Our target is an ADF-H domain-containing protein from a gastropod, possibly just one domain of it, with this sequence: MSSGVGVDDQCIQAFMEIKMHHRYLYIIYKVSDDLKSIVIDEIGGRDRNYADFVNKLKAAENMKQCRYGVYDVQFLQEQVPQERLVFFLWSPEVASVRQKMVYSSSKAAFRLQLKGITTEMQCNDDGDLAVSNVLERCSRKYTFSPPI

The binder we start from is a helical miniprotein of 94 residues: DINEVLRFMIKALKKLKKAAGKSKKEAMDILRDFNYYSDILLDDYADEQEKVDKKLLKEIDKLLDEVIEAYKKADKKLAKIIKKVAKKYRRRRQ

Structure prediction before any mutation:
């Protein structure tokens, strides 16, 4: 274990239900109160939307906690329908230093177990969670070149 | 399992063929599913192609042609979008 925090088997099982079967719209994960394992906090069905996901992430602020999330983002790029599973680290400023450190140090190992994730967002406030920022990250961006 | 992904692709193409001439939104939703499973397949294809059931690949190619033909008659704009997805899939598979 690179971080010492384990991953509960249901975290991977639920992720595979999104990836392979489109069963859920999103999953929210948390580190257990004893800081020993990553567990499911909430699963969102396909009857939910992005606002529901954001509201559930933001609820962690009341407990000064971080969260991880996976959301199945659907969009159009050049008229072609696209879908990407996006990984979120919700690390609000009000979260405790211990919360921020545990989630930051555990992120890479956890993401490796979520095979197929190619897009990651670290979000610290409401602006970072804006749908426009998520869609921009899902679309491939050129390296910015200044105008000549 | 790479063959499970191929079976989902086949299921999506069959549904897409049946949706021809009906809801554009439904057709686009089904095409999104196909494109998504196609991307999963193609990410793993180079490393796992010896495990692939070649009958499933042939069925996908046949269904793609049938779907494109059905949409040429039902909705030329959707036919062009489906052709883009099929072209990407075929190019990246080889």
């Amino acid at each position: 274990m690179s971080s010492g925090v384990g991953v509960d088997d249901q975290c991977i099982q639920a992720f595979m239900e999104i990836k392979m079967h489109h069963r859920y719209l999103y999953i929210i994960y948390k580190v257990s109160d004893d800081l020993k394992s990553i567990v499911i906090d909430e699963i969102g069905g396909r009857d939910r939307n992005y606002a529901d996901f954001v509201n559930k992430l933001k609820a962690a602020e009341n407990m000064k906690q971080c969260r991880y999330g996976v959301y199945d983002v659907q969009f159009l790029q050049e008229q072609v329908p696209q879908e990407r599973l996006v990984f979120f680290l919700w690390s609000p400023e009000v979260a405790s230093v211990r919360q921020k450190m545990v989630y930051s140090s555990s992120k890479a190992a956890f993401r490796l177990q979520l095979k197929g994730i190619t897009t990651e967002m670290q979000c610290n406030d409401d602006g970072d969670l804006a749908v426009s920022n998520v869609l921009e990250r899902c679309s491939r961006k050129y390296t910015f070149s200044p105008p000549i | 399992d790479i063959n499970e992904v191929l079976r989902f692709m086949i299921k999506a193409l069959k549904k897409l063929k049946k949706a021809a001439g009906k809801s554009k939104k439904e057709a686009m939703d089904i095409l999104r599913d196909f494109n998504y499973y196609s991307d999963i397949l193609l990410d793993d294809y180079a490393d796992e192609q010896e495990k692939v059931d070649k009958k499933l690949l042939k069925e996908i190619d046949k269904l793609l042609d049938e779907v494109i033909e059905a949409y040429k008659k039902a909705d030329k704009k959707l036919a062009k979008i489906i052709k883009k997805v099929a072209k990407k899939y075929r190019r990246r598979r080889q």

Think of the site as two neighboring patches on the target. One is the end of a helix, with K19, M20 and H21, and the loop residue H22. The other is a strand surface running from V80 through P81 and Q82 to E83, with Q74 alongside. The binder lays its second helix across both, while its first helix reaches the helical patch and its fourth reaches the strand.

Everything we say about binding rests on scoring the interfaces of predicted structures, so neither structures nor outcomes are measured. Each variant is made from, and compared with, the best design so far, which we call the template. Substitutions are always in the binder.

## Variant 1: V5I+I81W

We begin by enlarging two hydrophobic residues. V5, on the binder's first helix, rests against target M20, and I81, on the fourth, against target V80.

The variant ranks far worse, and we keep the starting design. The prediction cannot place this binder reliably, so we have no new contacts to read. Tryptophan may be too bulky beside the strand, but we cannot separate its effect from that of V5I.

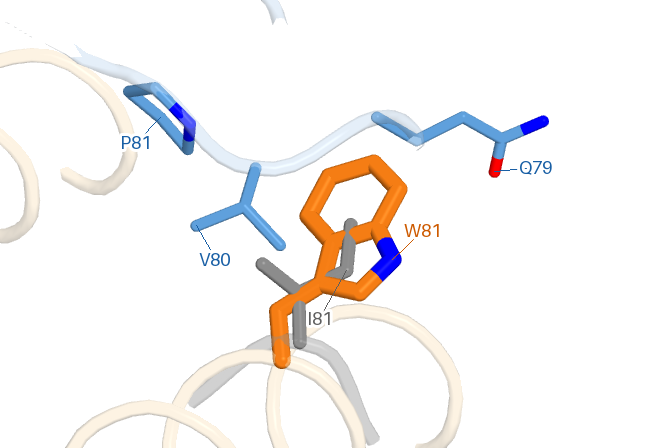
I81W near target Q79, V80 and P81, with the old side chain in gray, the new one in orange and target residues in blue. In every panel, a dashed line is a polar contact in that particular model; some don't hold up in repeat predictions, and the text doesn't count them.

## Variant 2: N35H+V52A

N35, on the binder's second helix, makes a hydrogen bond to the backbone of target P81. V52 sits in a loop and has no lasting contact with the target.

Here the predicted effect is positive, and both substitutions enter the template. H35 keeps the backbone bond and also leans against target Q82. Farther along, binder D44 gains a salt bridge to target K19, while binder Y37 loses its packing against target M20. Perhaps the ring helps settle the helix in a different position, though the loop substitution could contribute too.

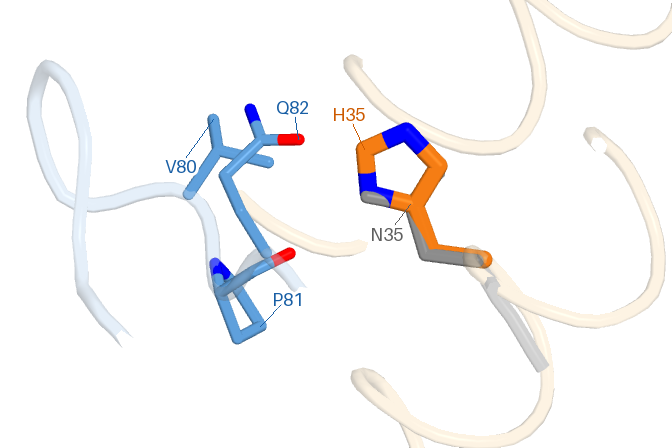
N35H beside target V80, P81 and Q82.

## Variant 3: D33Q+K84Y

On the second helix, D33 holds a negative charge close to another, that of target E83. On the fourth, K84 lies against target V80.

The ranking hardly moves, and the template stays. Q33 has no persistent partner, Y84 still meets target V80, and binder I81 picks up target Q79. You might expect relief from removing a like charge, but in this pairing the calculation shows no net benefit.

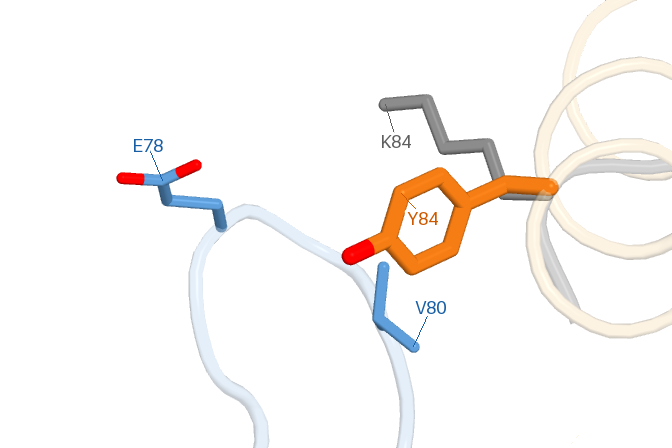
K84Y with target E78 and V80.

## Variant 4: M28E+H35N

Now we put a charge at M28, a second-helix residue resting on target P81. We also restore asparagine at H35, which bonds to that proline's backbone and touches target Q82.

The calculation disfavors the pair, so neither is kept. E28 still lies against the proline, and N35 keeps the backbone bond while adding a hydrogen bond to target Q82. On the fourth helix, I81 gains target Q79 and V80 as K84 loses V80. A plausible cost is that glutamate must shed water to sit against a nonpolar ring.

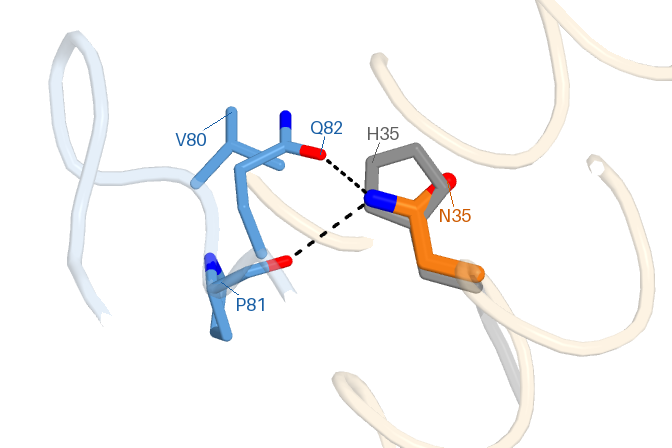
H35N next to target V80, P81 and Q82.

## Variant 5: F8L+I30A

Both of these side chains get smaller. F8, on the first helix, lies against target M20 and H21, while I30, on the second, makes no regular contact with the target.

This pair is predicted to stabilize the complex, and we carry both forward. L8 only grazes target M20. Binder I81 gains target Q79 and V80, and binder K84 eases away from V80. That same shift appears in the disfavored variant 4, so the contacts do not really explain the gain. Smaller side chains may let the helices settle more comfortably.

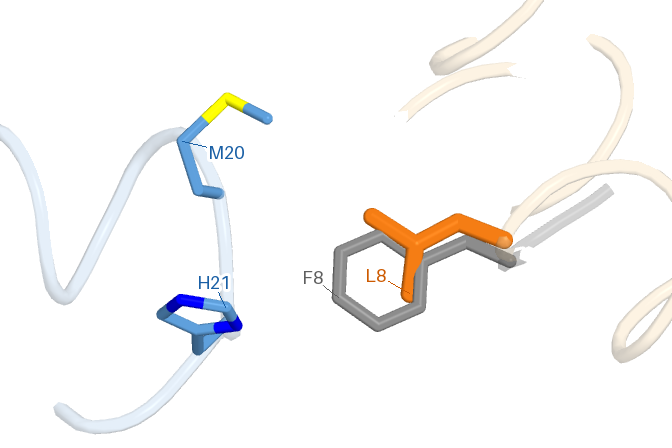
F8L facing target M20 and H21.

## Variant 6: A19V+K72E

Next we add bulk at A19 on the binder's first helix and reverse the charge at K72 on its third. Neither residue engages the target consistently.

The predicted effect is essentially neutral, and we keep the template. V19 and E72 likewise find no partner on the target, which probably explains the indifference.

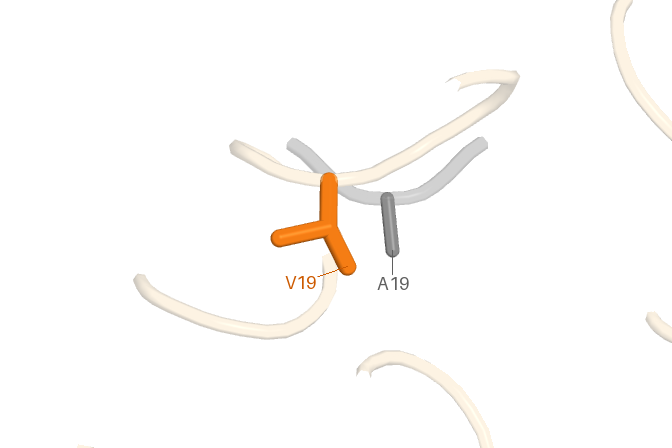
A19V, with no target residue near enough to be drawn.

## Variant 7: I10V+A79L

Here we trim I10 on the binder's first helix and enlarge A79 on its fourth. Neither has a sustained contact across the interface.

The variant ranks about level with the template and is not adopted. The new residues also stay out of contact, and the modelled fold seems to tolerate this exchange of hydrophobic bulk.

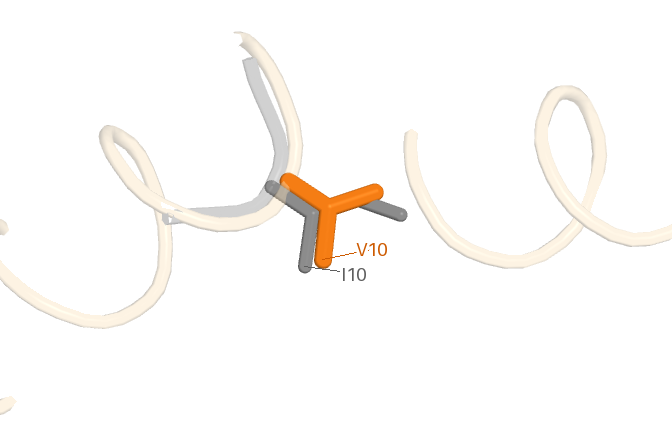
I10V, with no target residue within drawing distance.

## Variant 8: L31M+D33Y

Back on the second helix, L31 sits against target P81, and D33 is the acid near target E83.

The predicted effect is negative, so we discard both. M31 still meets the proline and Y33 reaches target H22, but binder H35 loses its hydrogen bond to the proline's backbone. One reading is that the new side chains nudge the helix out of position, at a cost the added aromatic contact cannot repay.

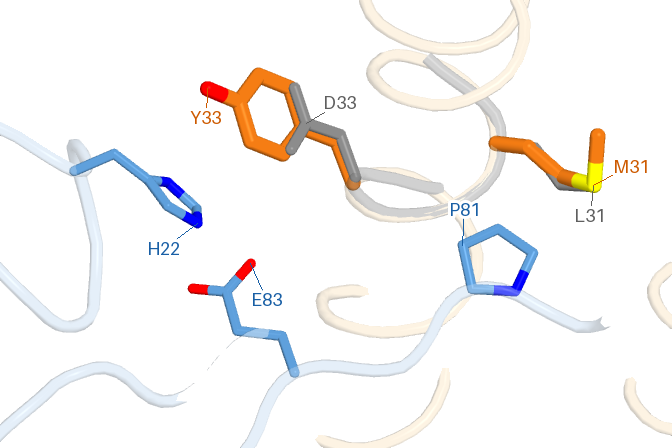
D33Y and L31M with target H22, P81 and E83.

## Variant 9: L31F+K84R

This time L31, the neighbor of target P81, becomes aromatic. K84, which in this template only brushes target E78 and V80, keeps its charge as arginine.

The calculation strongly disfavors this variant, and the template stands. F31 remains against the proline and R84 lightly touches target V80, so the contacts give little account of such a large drop. Since position 84 is peripheral, we might suspect that a rigid phenyl ring fits poorly in the leucine's space.

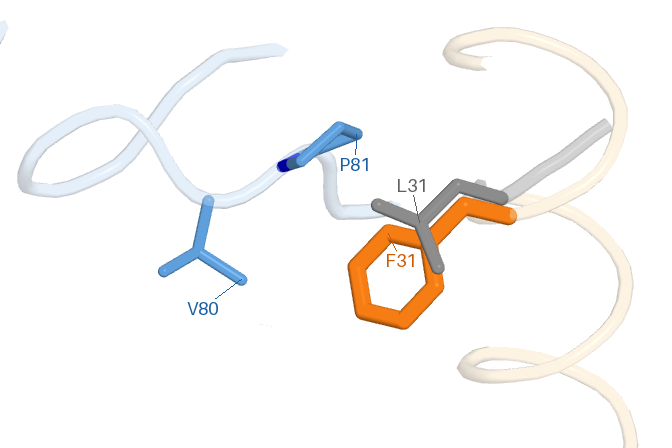
L31F beside target V80 and P81.

## Variant 10: E4W+L31M

E4, on the first helix, makes only glancing contact with target H21. We replace it with tryptophan and again put methionine in place of L31, against target P81.

This ranks worse, and neither substitution is retained. W4 now lies against target H21 and M31 keeps the proline, so no lost contact explains the result. Variant 8 shares L31M, which hints that flexible methionine fills this spot less well than branched leucine, though we never see it alone.

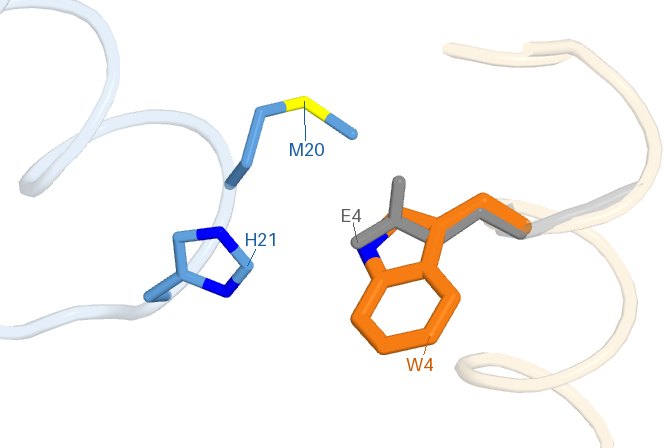
E4W near target M20 and H21.

## Variant 11: L31A+H35F

Both positions here face target P81: L31 rests against it, and H35 donates a hydrogen bond to its backbone.

Together the substitutions are predicted to destabilize the complex, and we leave them behind. A31 scarcely reaches the proline. F35 lies against target V80 and P81 but cannot make the hydrogen bond. Elsewhere, binder L8 closes on target M20 and binder I81 loses target Q79. The new nonpolar contacts probably fail to make up for the missing leucine bulk, the missing bond, or both.

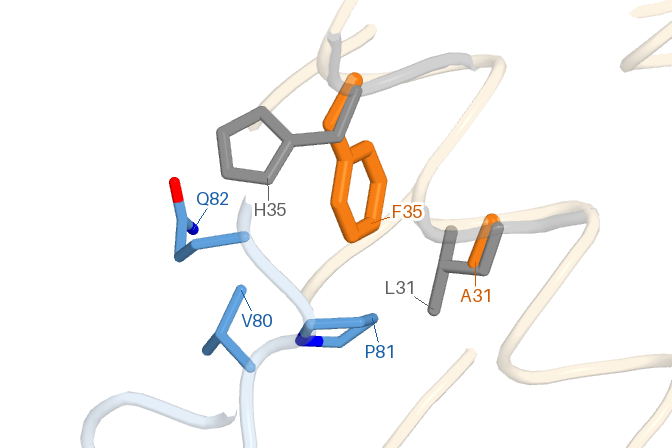
H35F and L31A with target V80, P81 and Q82.

## Variant 12: Y36N+I81Y

Y36, on the second helix, spans the two patches. It hydrogen-bonds to the backbone of target K19 and nestles among target K19, H22 and E83. Binder I81 contacts target Q79 and V80.

The variant ranks worse than the template, which we keep. N36 retains only target E83, while Y81 keeps the isoleucine's partners and binder I40 gains target M20. Asparagine is probably too short to bridge the site. An aromatic residue at position 81 may also carry a cost, as variant 1 would suggest.

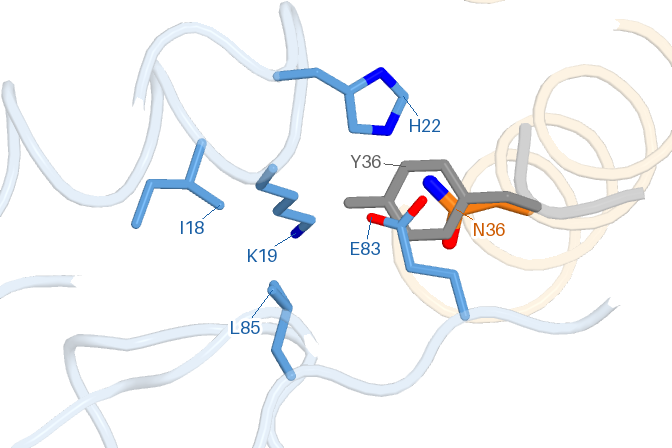
Y36N among target I18, K19, H22, E83 and L85.

## Variant 13: M28F+Y36R

We make M28 aromatic where it meets target P81. We also put a positive charge at Y36, which touches target E83 and H22 and bonds to the backbone of target K19.

The predicted effect is strongly negative, and both are dropped. F28 reaches target L76 as well as P81, but R36 holds only target E83. Next door, binder Y37 loses its hydrogen bond and packing with target H22, and binder D33 takes up those contacts. As with asparagine, losing the tyrosine's link to the helical patch is a likely cause, and an opposite charge beside target E83 does not appear to compensate.

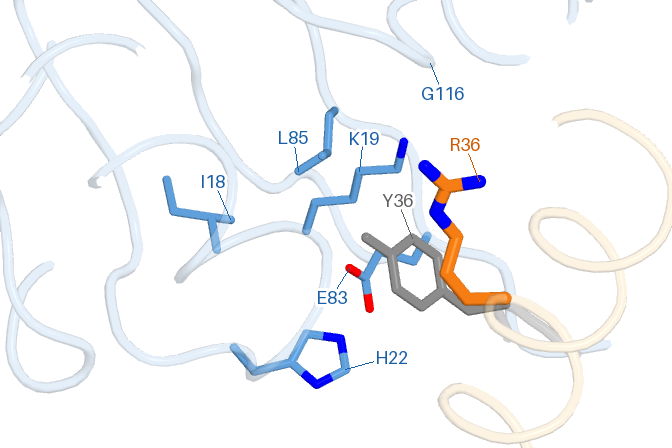
Y36R among target I18, K19, H22, E83, L85 and G116.

## Variant 14: M28I+H35N

M28, against target P81, now becomes isoleucine. H35, bonded to the same proline's backbone, again becomes asparagine.

The calculation has no clear preference, so the template is unchanged. I28 keeps the proline contact, and N35 bonds to both its backbone and target Q82. Compare variant 4: although the template differs, the contrast points toward glutamate at position 28 as the trouble there. It also cautions us against crediting histidine alone for variant 2.

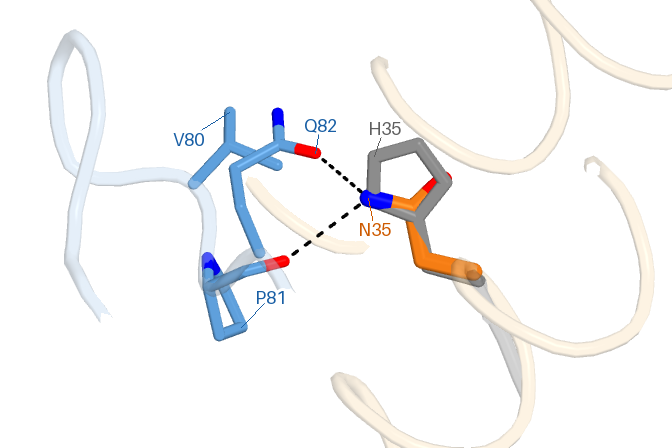
H35N alongside target V80, P81 and Q82.

## Variant 15: D43Q+D44N

Here two acids on the second helix become neutral amides. D43 has no settled partner on the target, whereas D44 forms the salt bridge with target K19.

The pair is disfavored by the calculation and is not kept. Q43 remains without a partner, and N44 still hydrogen-bonds to the lysine. The likely loss is the attraction between opposite charges, though D43Q may play a part.

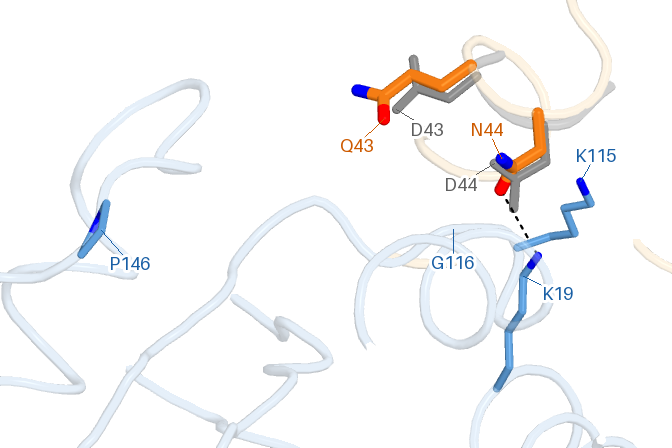
D44N and D43Q with target K19, K115, G116 and P146.

## What the predictions favor

The best design overall is variant 5, which carries F8L+I30A+N35H+V52A. It ranks far better than the start, and its interface is predicted with confidence.

Here is its sequence: DINEVLRLMIKALKKLKKAAGKSKKEAMDALRDFHYYSDILLDDYADEQEKADKKLLKEIDKLLDEVIEAYKKADKKLAKIIKKVAKKYRRRRQ

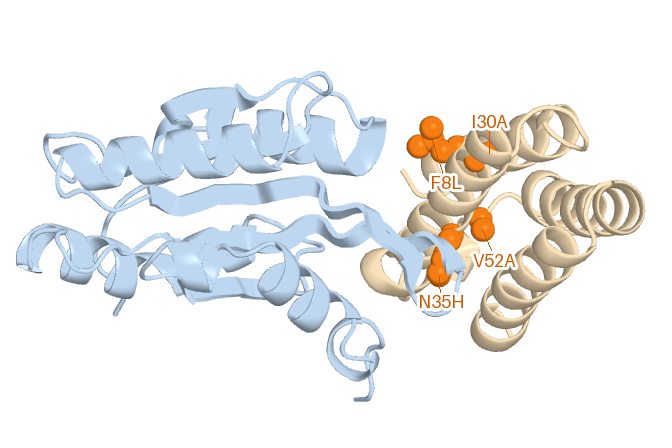
The whole final complex, with the target in pale blue, the binder in pale orange and the side chains that differ from the start as orange spheres.

So what does this target want? Our substitutions come in pairs, so the lessons for single positions are inferences. In the predictions, the binder's second helix carries the interface. Toward the target's helical patch, they favor tyrosine at binder position 36, reaching the backbone of target K19, and an acid at 44 to meet that lysine's charge. Binder Y37 and I40 support this patch, and binder R32 reaches target Q74 and P81 through E83, but these residues go untested.

Around target P81, the predictions favor leucine at binder position 31, a nonpolar residue such as methionine or isoleucine at 28, and a hydrogen-bond donor such as histidine or asparagine at 35. At the binder's edges, they favor moderate aliphatic side chains, with leucine at 8 and isoleucine at 81.

They argue against putting an acid at 28, reshaping the leucine at 31, replacing the tyrosine at 36 or neutralizing the acids at 43 and 44. And be wary of adding a large aromatic residue just to gain contact: no variant that introduces phenylalanine, tyrosine or tryptophan ranks better than its template.